# Side-chain preferences of a nanobody designed against YceD

The target was the large ribosomal RNA subunit accumulation protein YceD from Psychromonas.

Target sequence: MQKVKLPISVDSVRAANNRLEIEASLDKSLLSRLRESTNSINSDIDTYFSFNVDQQKLKIIEGKVSVAVELTCQRCNEPMTYQCESEFTYCPVLNKEQENNLPDVYEPIYYDENGEVNLHQIVEDELLLTLPQIAKHAIEECQYSNYESSFGEIEEEEERPNPFDALAQLKRK

Starting nanobody, numbered sequentially rather than by an antibody scheme: QLQLVESGGGLVQAGGSMRLSCAASRNVVFPKVGWHRQAPGKQRELVAKIDSDRIDYADSVKGRFTISRDNTKNTVYLQMNSLKVEDTAVYYCAALRLFDSEPYWGQGTQVTVSS

All structures and outcomes described here were computational predictions, and none was checked by experiment.

## L98P

The starting design served as the first baseline. L98P placed proline in CDR3, where Leu98 had packed against target Glu23, Ala24 and Asp46 and made a backbone hydrogen bond to Glu23. With L98P, the binder was predicted to grip the target worse, and the mutation was dropped. No reliable bound pose emerged. Proline lacks an amide hydrogen and restricts the backbone, so it may have disrupted both the hydrogen bond and the loop's shape.

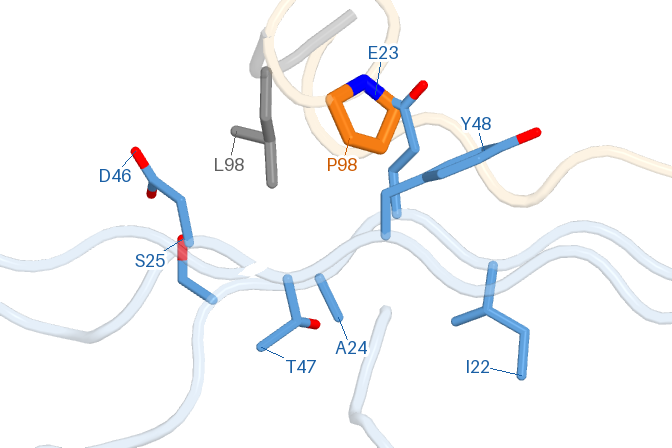
L98P near target Glu23, Ala24 and Asp46, with the old side chain in gray, the new one in orange and target residues in blue. Only one of the repeated predictions is pictured each time, with dashes for its possible hydrogen bonds; the text counts only contacts that most of the models share.

## N27R

N27R replaced Asn27 of CDR1, which had hydrogen-bonded to the backbone of target Asn18, rested against Leu20 and paired backbones with Glu21. The mutant was expected to bind less avidly than the baseline and was set aside. Its placement on the target was uncertain, but the long arginine plausibly could not reproduce the close polar contact of a short amide.

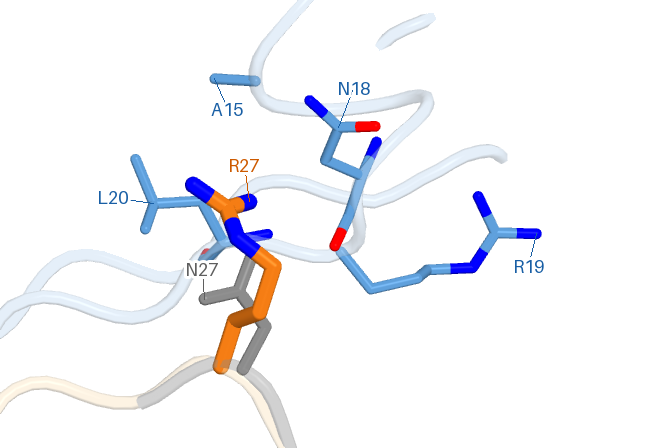
N27R beside target Asn18, Arg19 and Leu20.

## P31Y

Pro31, also in CDR1, lay against target Glu23, and P31Y exchanged it for tyrosine. The predicted effect on binding was to weaken it, so proline stayed. The complex could not be modelled with confidence. The aromatic ring may have been too bulky here, or the loop may have depended on proline's rigidity.

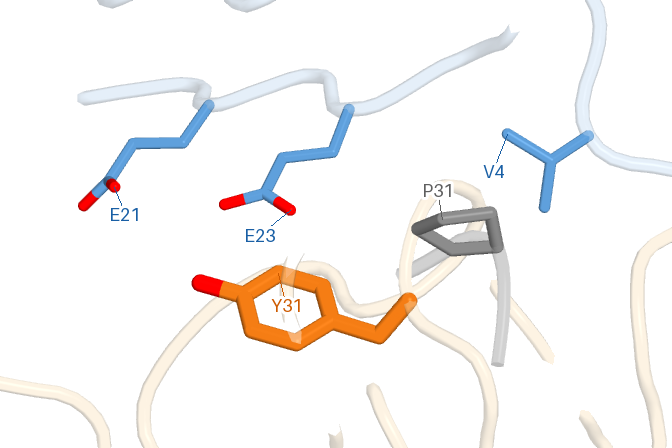
P31Y with target Val4, Glu21 and Glu23.

## V29I

V29I enlarged Val29 of CDR1, which had touched target Val4 and formed backbone-to-backbone hydrogen bonds with Glu21 and Glu23 along a target strand. Variant V29I behaved as an improved binder in the predictions and became the baseline. Ile29 kept those contacts and also reached target Leu20. Its extra carbon probably filled hydrophobic space while preserving the β-branched shape that suits an extended backbone.

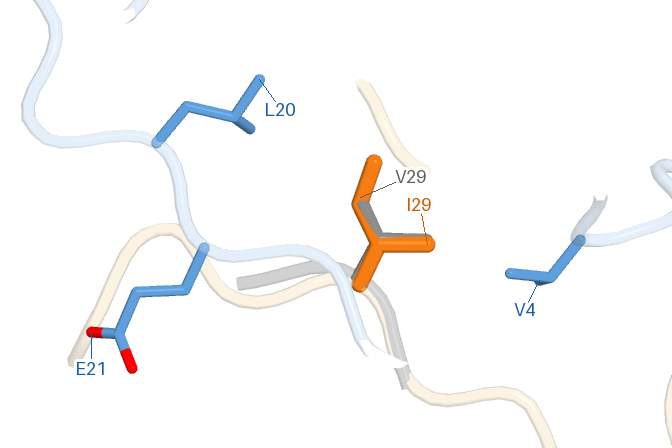
V29I among target Val4, Leu20 and Glu21.

## S52D

S52D put a negative charge in CDR2, where Ser52 had only grazed target Lys3, Val4 and Ser25. With S52D, the binder was computed to hold the target about as well as before, and the baseline was unchanged. Asp52 brushed the same residues and target Gln2, while binder Asn71 lost its backbone hydrogen bond to Gln2. No salt bridge to Lys3 appeared, suggesting that the position was too peripheral to exploit the charge.

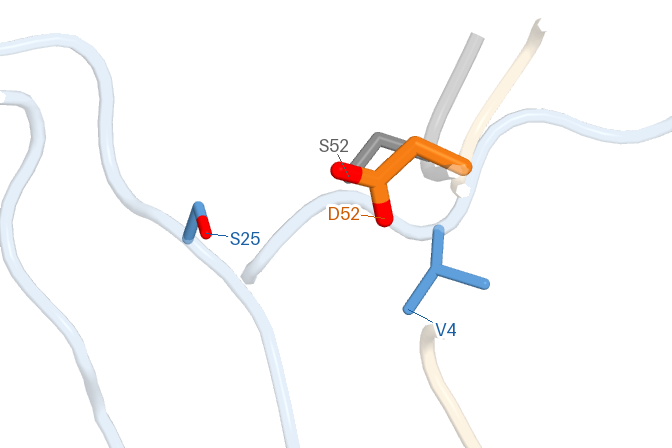
S52D near target Val4 and Ser25.

## F99H

Phe99 of CDR3 lay across target strand residues Asp46, Thr47, Tyr48, Lys64, Val65 and Ser66. F99H substituted histidine. This mutant was expected to bind far less avidly than the baseline and was not kept. It yielded no dependable pose. A smaller, more polar ring was probably a poor match for the surface offered by Tyr48 and the nonpolar parts of its neighbors.

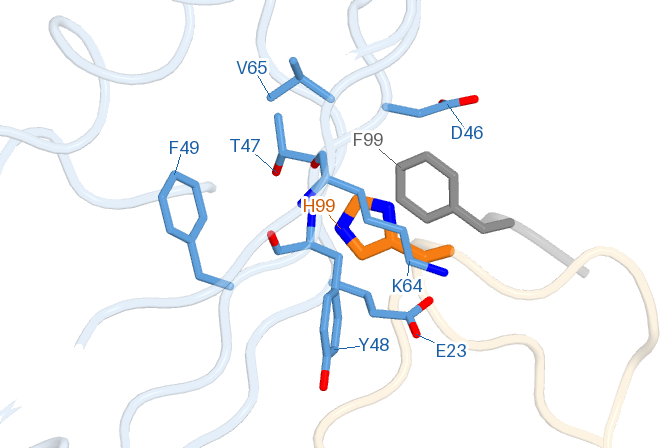
F99H with target Asp46, Thr47, Tyr48, Lys64 and Val65.

## P31W

P31W introduced tryptophan where the binder's Pro31 met target Glu23. What this did to predicted binding was weaken it greatly, and proline was again retained. The new contacts could not be established. Tryptophan carried a heavier penalty than tyrosine had, consistent with crowding, although the two were judged against different baselines and both removed proline's backbone constraint.

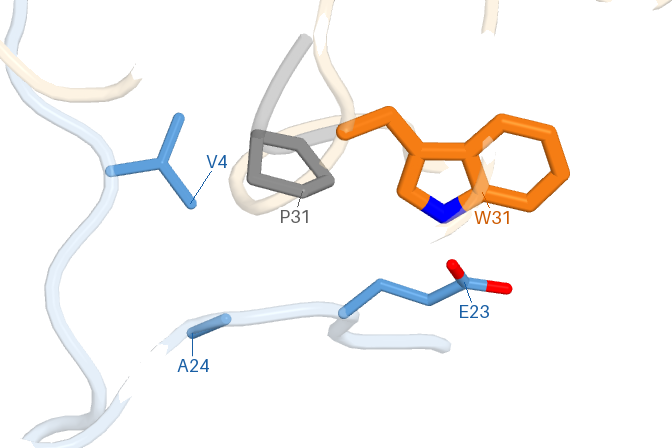
P31W beside target Val4, Glu23 and Ala24.

## F99L

F99L exchanged the binder's Phe99, which covered the target strands around Tyr48 and Val65, for an aliphatic side chain. Variant F99L was modelled as a severely compromised binder and was discarded. Its binding mode remained uncertain. Taken with the histidine result, this suggested that neither hydrophobicity nor a ring was enough alone, and that the site favored a broad, flat, nonpolar face.

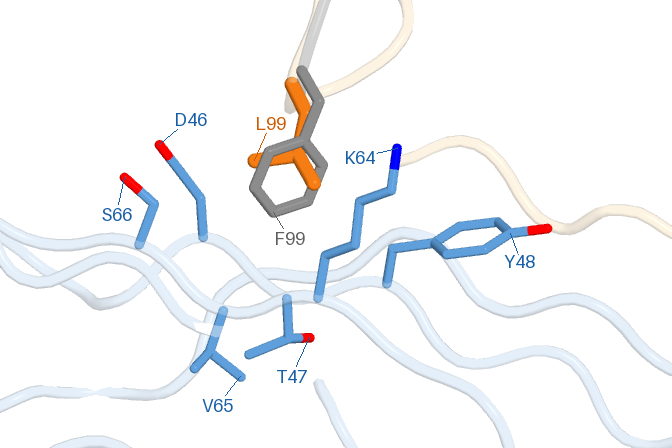
F99L against target Asp46 to Tyr48 and Lys64 to Ser66.

## V28I

V28I added a carbon to Val28 of CDR1, which had leaned on target Glu21. With V28I, the binder was predicted to grip the target better, making V29I+V28I the baseline. Ile28 still contacted Glu21, whereas binder Arg97 lost its salt bridge to that residue. These contacts did not explain the gain, though isoleucine may have fitted more closely against the glutamate's aliphatic stem.

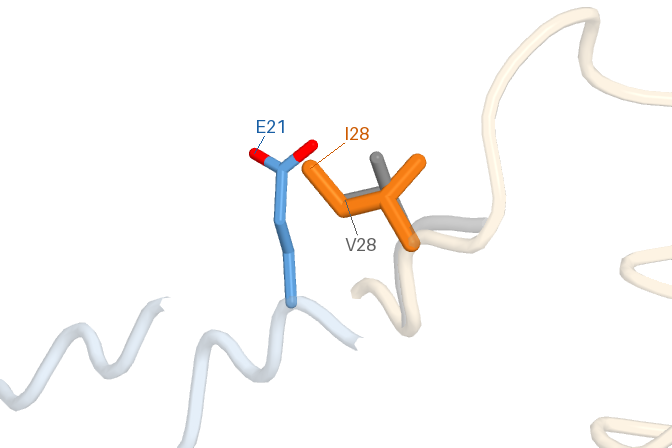
V28I next to target Glu21.

## F30L

Phe30 of CDR1 had made only glancing contact with target Val4 and Glu23, and F30L replaced it with leucine. The mutant was expected to bind far more avidly than the baseline, which accordingly became V29I+V28I+F30L. Leu30 packed directly against Glu23. The smaller, more flexible side chain may have let the loop settle onto the target strand, since that contact alone seemed modest for so large a gain.

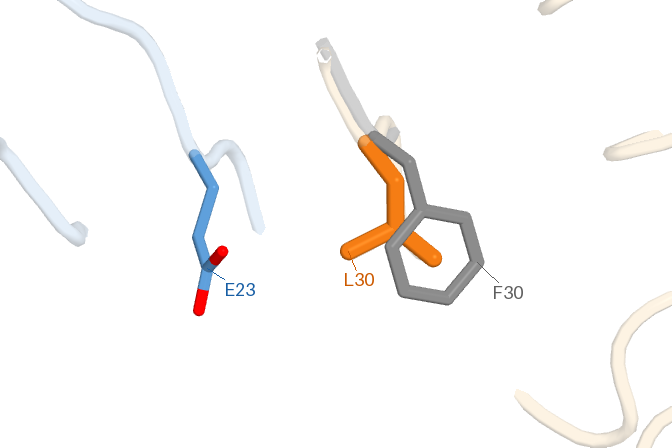
F30L next to target Glu23.

## R97Y

R97Y altered CDR3, where Arg97 had both packed against target Glu23 and formed a salt bridge with it. Its computed effect was to weaken binding sharply, and it was rejected. Tyr97 still lay against Glu23 but offered no positive charge. Packing alone apparently could not make up for the ion pair on this acidic stretch of the target.

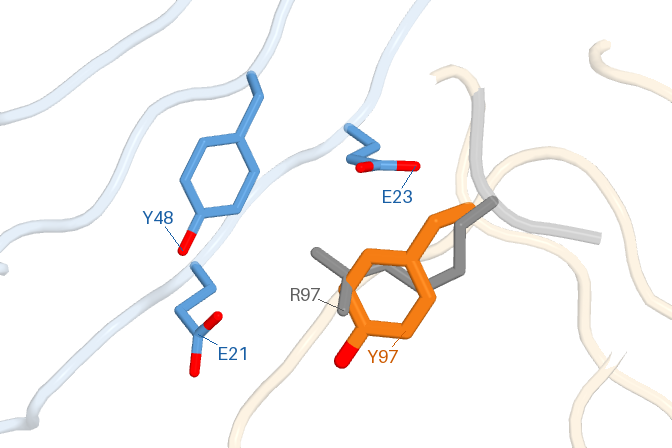
R97Y with target Glu21, Glu23 and Tyr48.

## I28E

I28E placed a carboxylate where binder Ile28 had rested on target Glu21. Variant I28E behaved as a much poorer binder in the predictions, so isoleucine stayed. No trustworthy pose was obtained. The loss of nonpolar packing was a likely cause, perhaps compounded by repulsion from target Glu21 and Glu23.

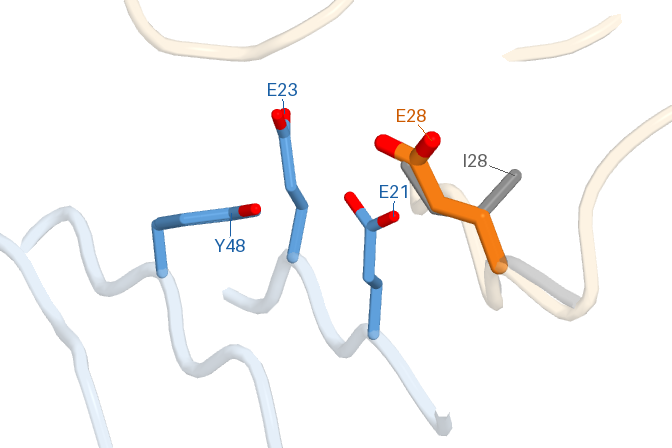
I28E near target Glu21, Glu23 and Tyr48.

## R97K

R97K substituted another cation for binder Arg97, the salt-bridge partner of target Glu23. With R97K, the modelled grip on the target was worse, and arginine was kept. Lys97 touched Glu23 without forming the bridge. The penalty was smaller than for tyrosine, suggesting that positive charge helped but that the pairing needed arginine's reach and planar guanidinium group.

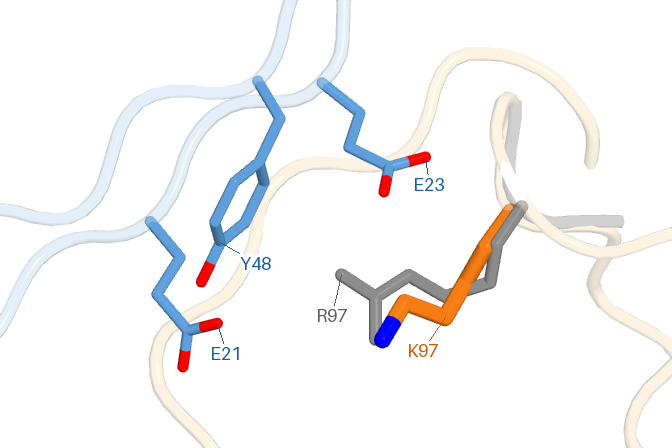
R97K beside target Glu21, Glu23 and Tyr48.

## F99S

F99S put serine in place of binder Phe99, whose ring spanned target Asp46 to Tyr48 and Lys64 to Ser66. The mutant was expected to bind much less avidly than the baseline and was not carried forward. Ser99 made no consistent contact with the target. A small hydroxyl side chain presumably left the patch uncovered, in keeping with a need for a large nonpolar ring.

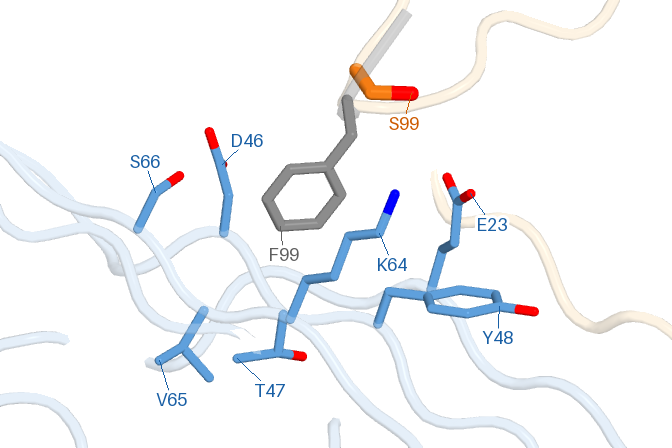
F99S with target Asp46 to Tyr48 and Lys64 to Ser66.

## N27Y

N27Y brought an aromatic ring to the position of binder Asn27, which had engaged target Asn18, Leu20 and Glu21. What it did to predicted binding was weaken it, leaving the baseline as it was. Tyr27 packed against Asn18 and Leu20 and kept the backbone pairing with Glu21, but the hydrogen bond to the Asn18 backbone disappeared. As with arginine, a larger side chain seemed an inadequate substitute for a well-placed amide.

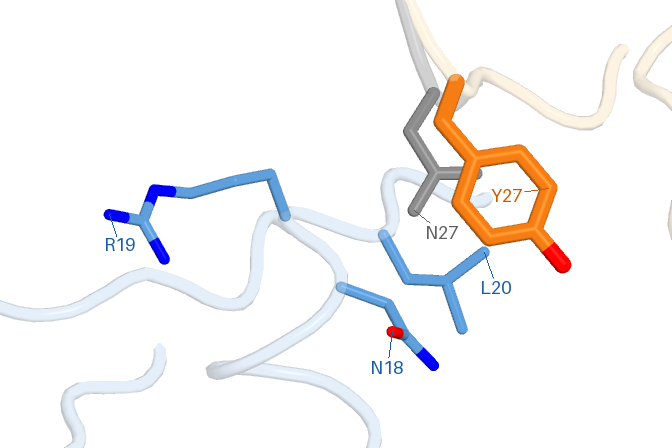
N27Y alongside target Asn18, Arg19 and Leu20.

## R97N

R97N replaced binder Arg97, which lay against target Glu23 and paired with its charge, with a neutral amide. Variant R97N was modelled as a greatly compromised binder and was dropped. Asn97 hydrogen-bonded to Glu23, but the salt bridge and packing were gone, and binder Phe99 lost contact with target Val65 and Ser66. Arginine may therefore also have helped to position the rest of CDR3.

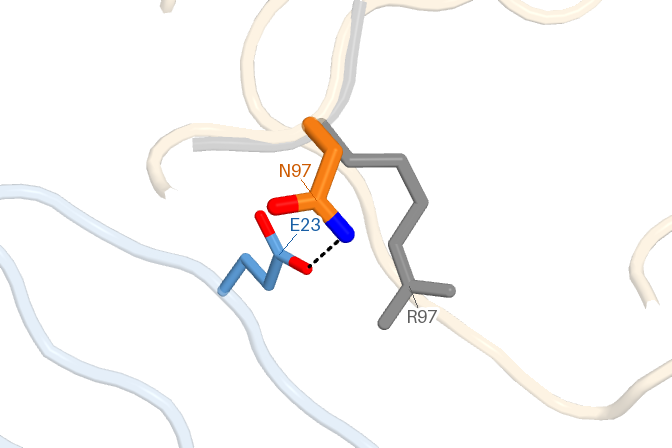
R97N next to target Glu23.

## I28R

I28R introduced a positive charge where binder Ile28 contacted target Glu21. With I28R, the binder was predicted to grip far worse, and the mutation was set aside. The variant could not be placed reliably on the target. Because both charges fared badly here, the position probably needed compact nonpolar packing more than a charge complementary to Glu21.

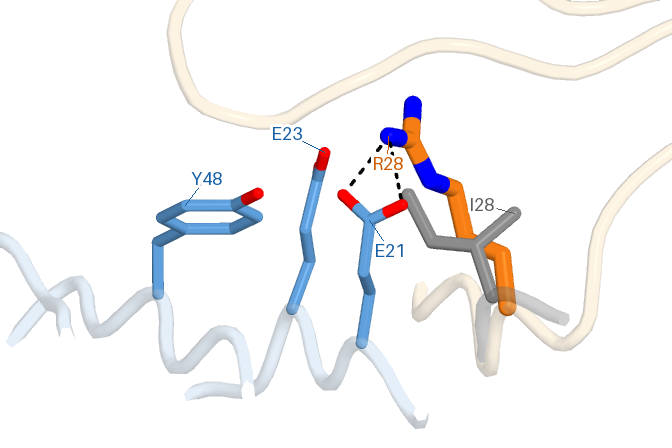
I28R near target Glu21, Glu23 and Tyr48.

## I28V

I28V returned binder Ile28, packed against target Glu21, to valine, now with Leu30 present. The mutant was expected to bind less avidly than the baseline, so isoleucine was retained. Val28 still touched Glu21, and binder Arg97 regained its salt bridge to that residue. This mirrored V28I and suggested that isoleucine's extra bulk was worth more than the bridge, though the contacts did not reveal why.

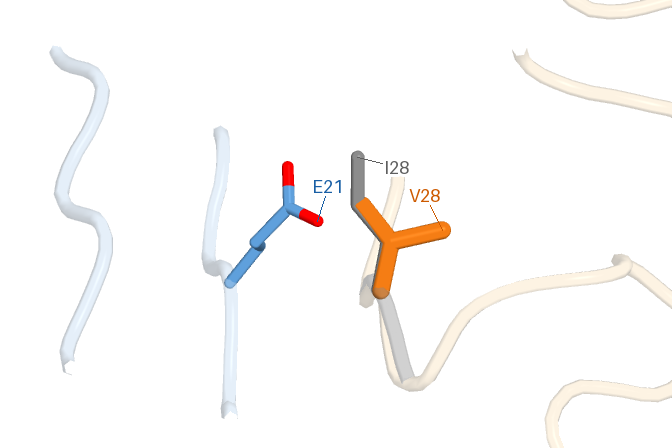
I28V next to target Glu21.

## V28I+V29I+F30L and the preferences of the target

The best design combined V28I+V29I+F30L. It was predicted to bind far better than the starting nanobody, and its interface was modelled with confidence.

Final sequence: QLQLVESGGGLVQAGGSMRLSCAASRNIILPKVGWHRQAPGKQRELVAKIDSDRIDYADSVKGRFTISRDNTKNTVYLQMNSLKVEDTAVYYCAALRLFDSEPYWGQGTQVTVSS

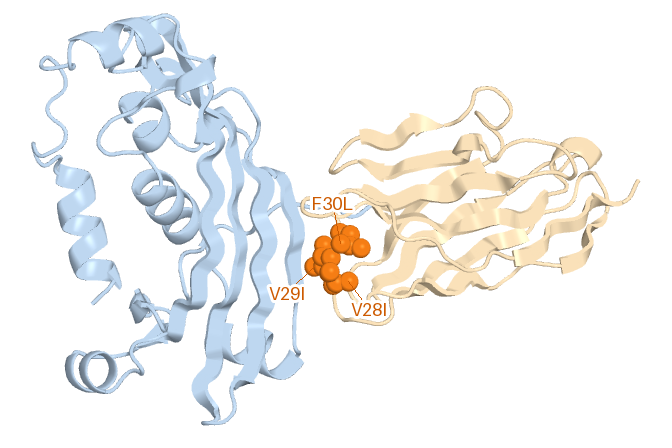
The whole final complex, with the target in pale blue, the binder in pale orange and the V28I+V29I+F30L side chains as orange spheres.

The predictions favored a binder whose CDR1 paired its backbone with the target strand at Glu21 and Glu23 and carried medium-sized aliphatic side chains. Ile28 lay on target Glu21, Ile29 on Val4 and Leu20, and Leu30, which brought the largest gain, on Glu23. On either side of them, the preferred binder residues were Asn27, with its hydrogen bond to the backbone of target Asn18, and the compact Pro31.

In CDR3, the predictions favored Arg97 for its salt bridge to target Glu23, Leu98 with its packing and backbone hydrogen bond, and Phe99 across the strands around target Tyr48 and Val65. Binder Arg26 also paired with target Glu21, and Asp53, Ile55, Arg69 and Asn71 met the target's N-terminus, but these positions were never varied and their importance remained unknown.

The changes to avoid, on this computed evidence, were a charge of either sign at binder position 28, bulky residues at 27 or 31, phenylalanine at 30, proline at 98, and every replacement tried for Arg97 or Phe99, including conservative ones. An acidic residue at the peripheral position 52 offered no predicted benefit.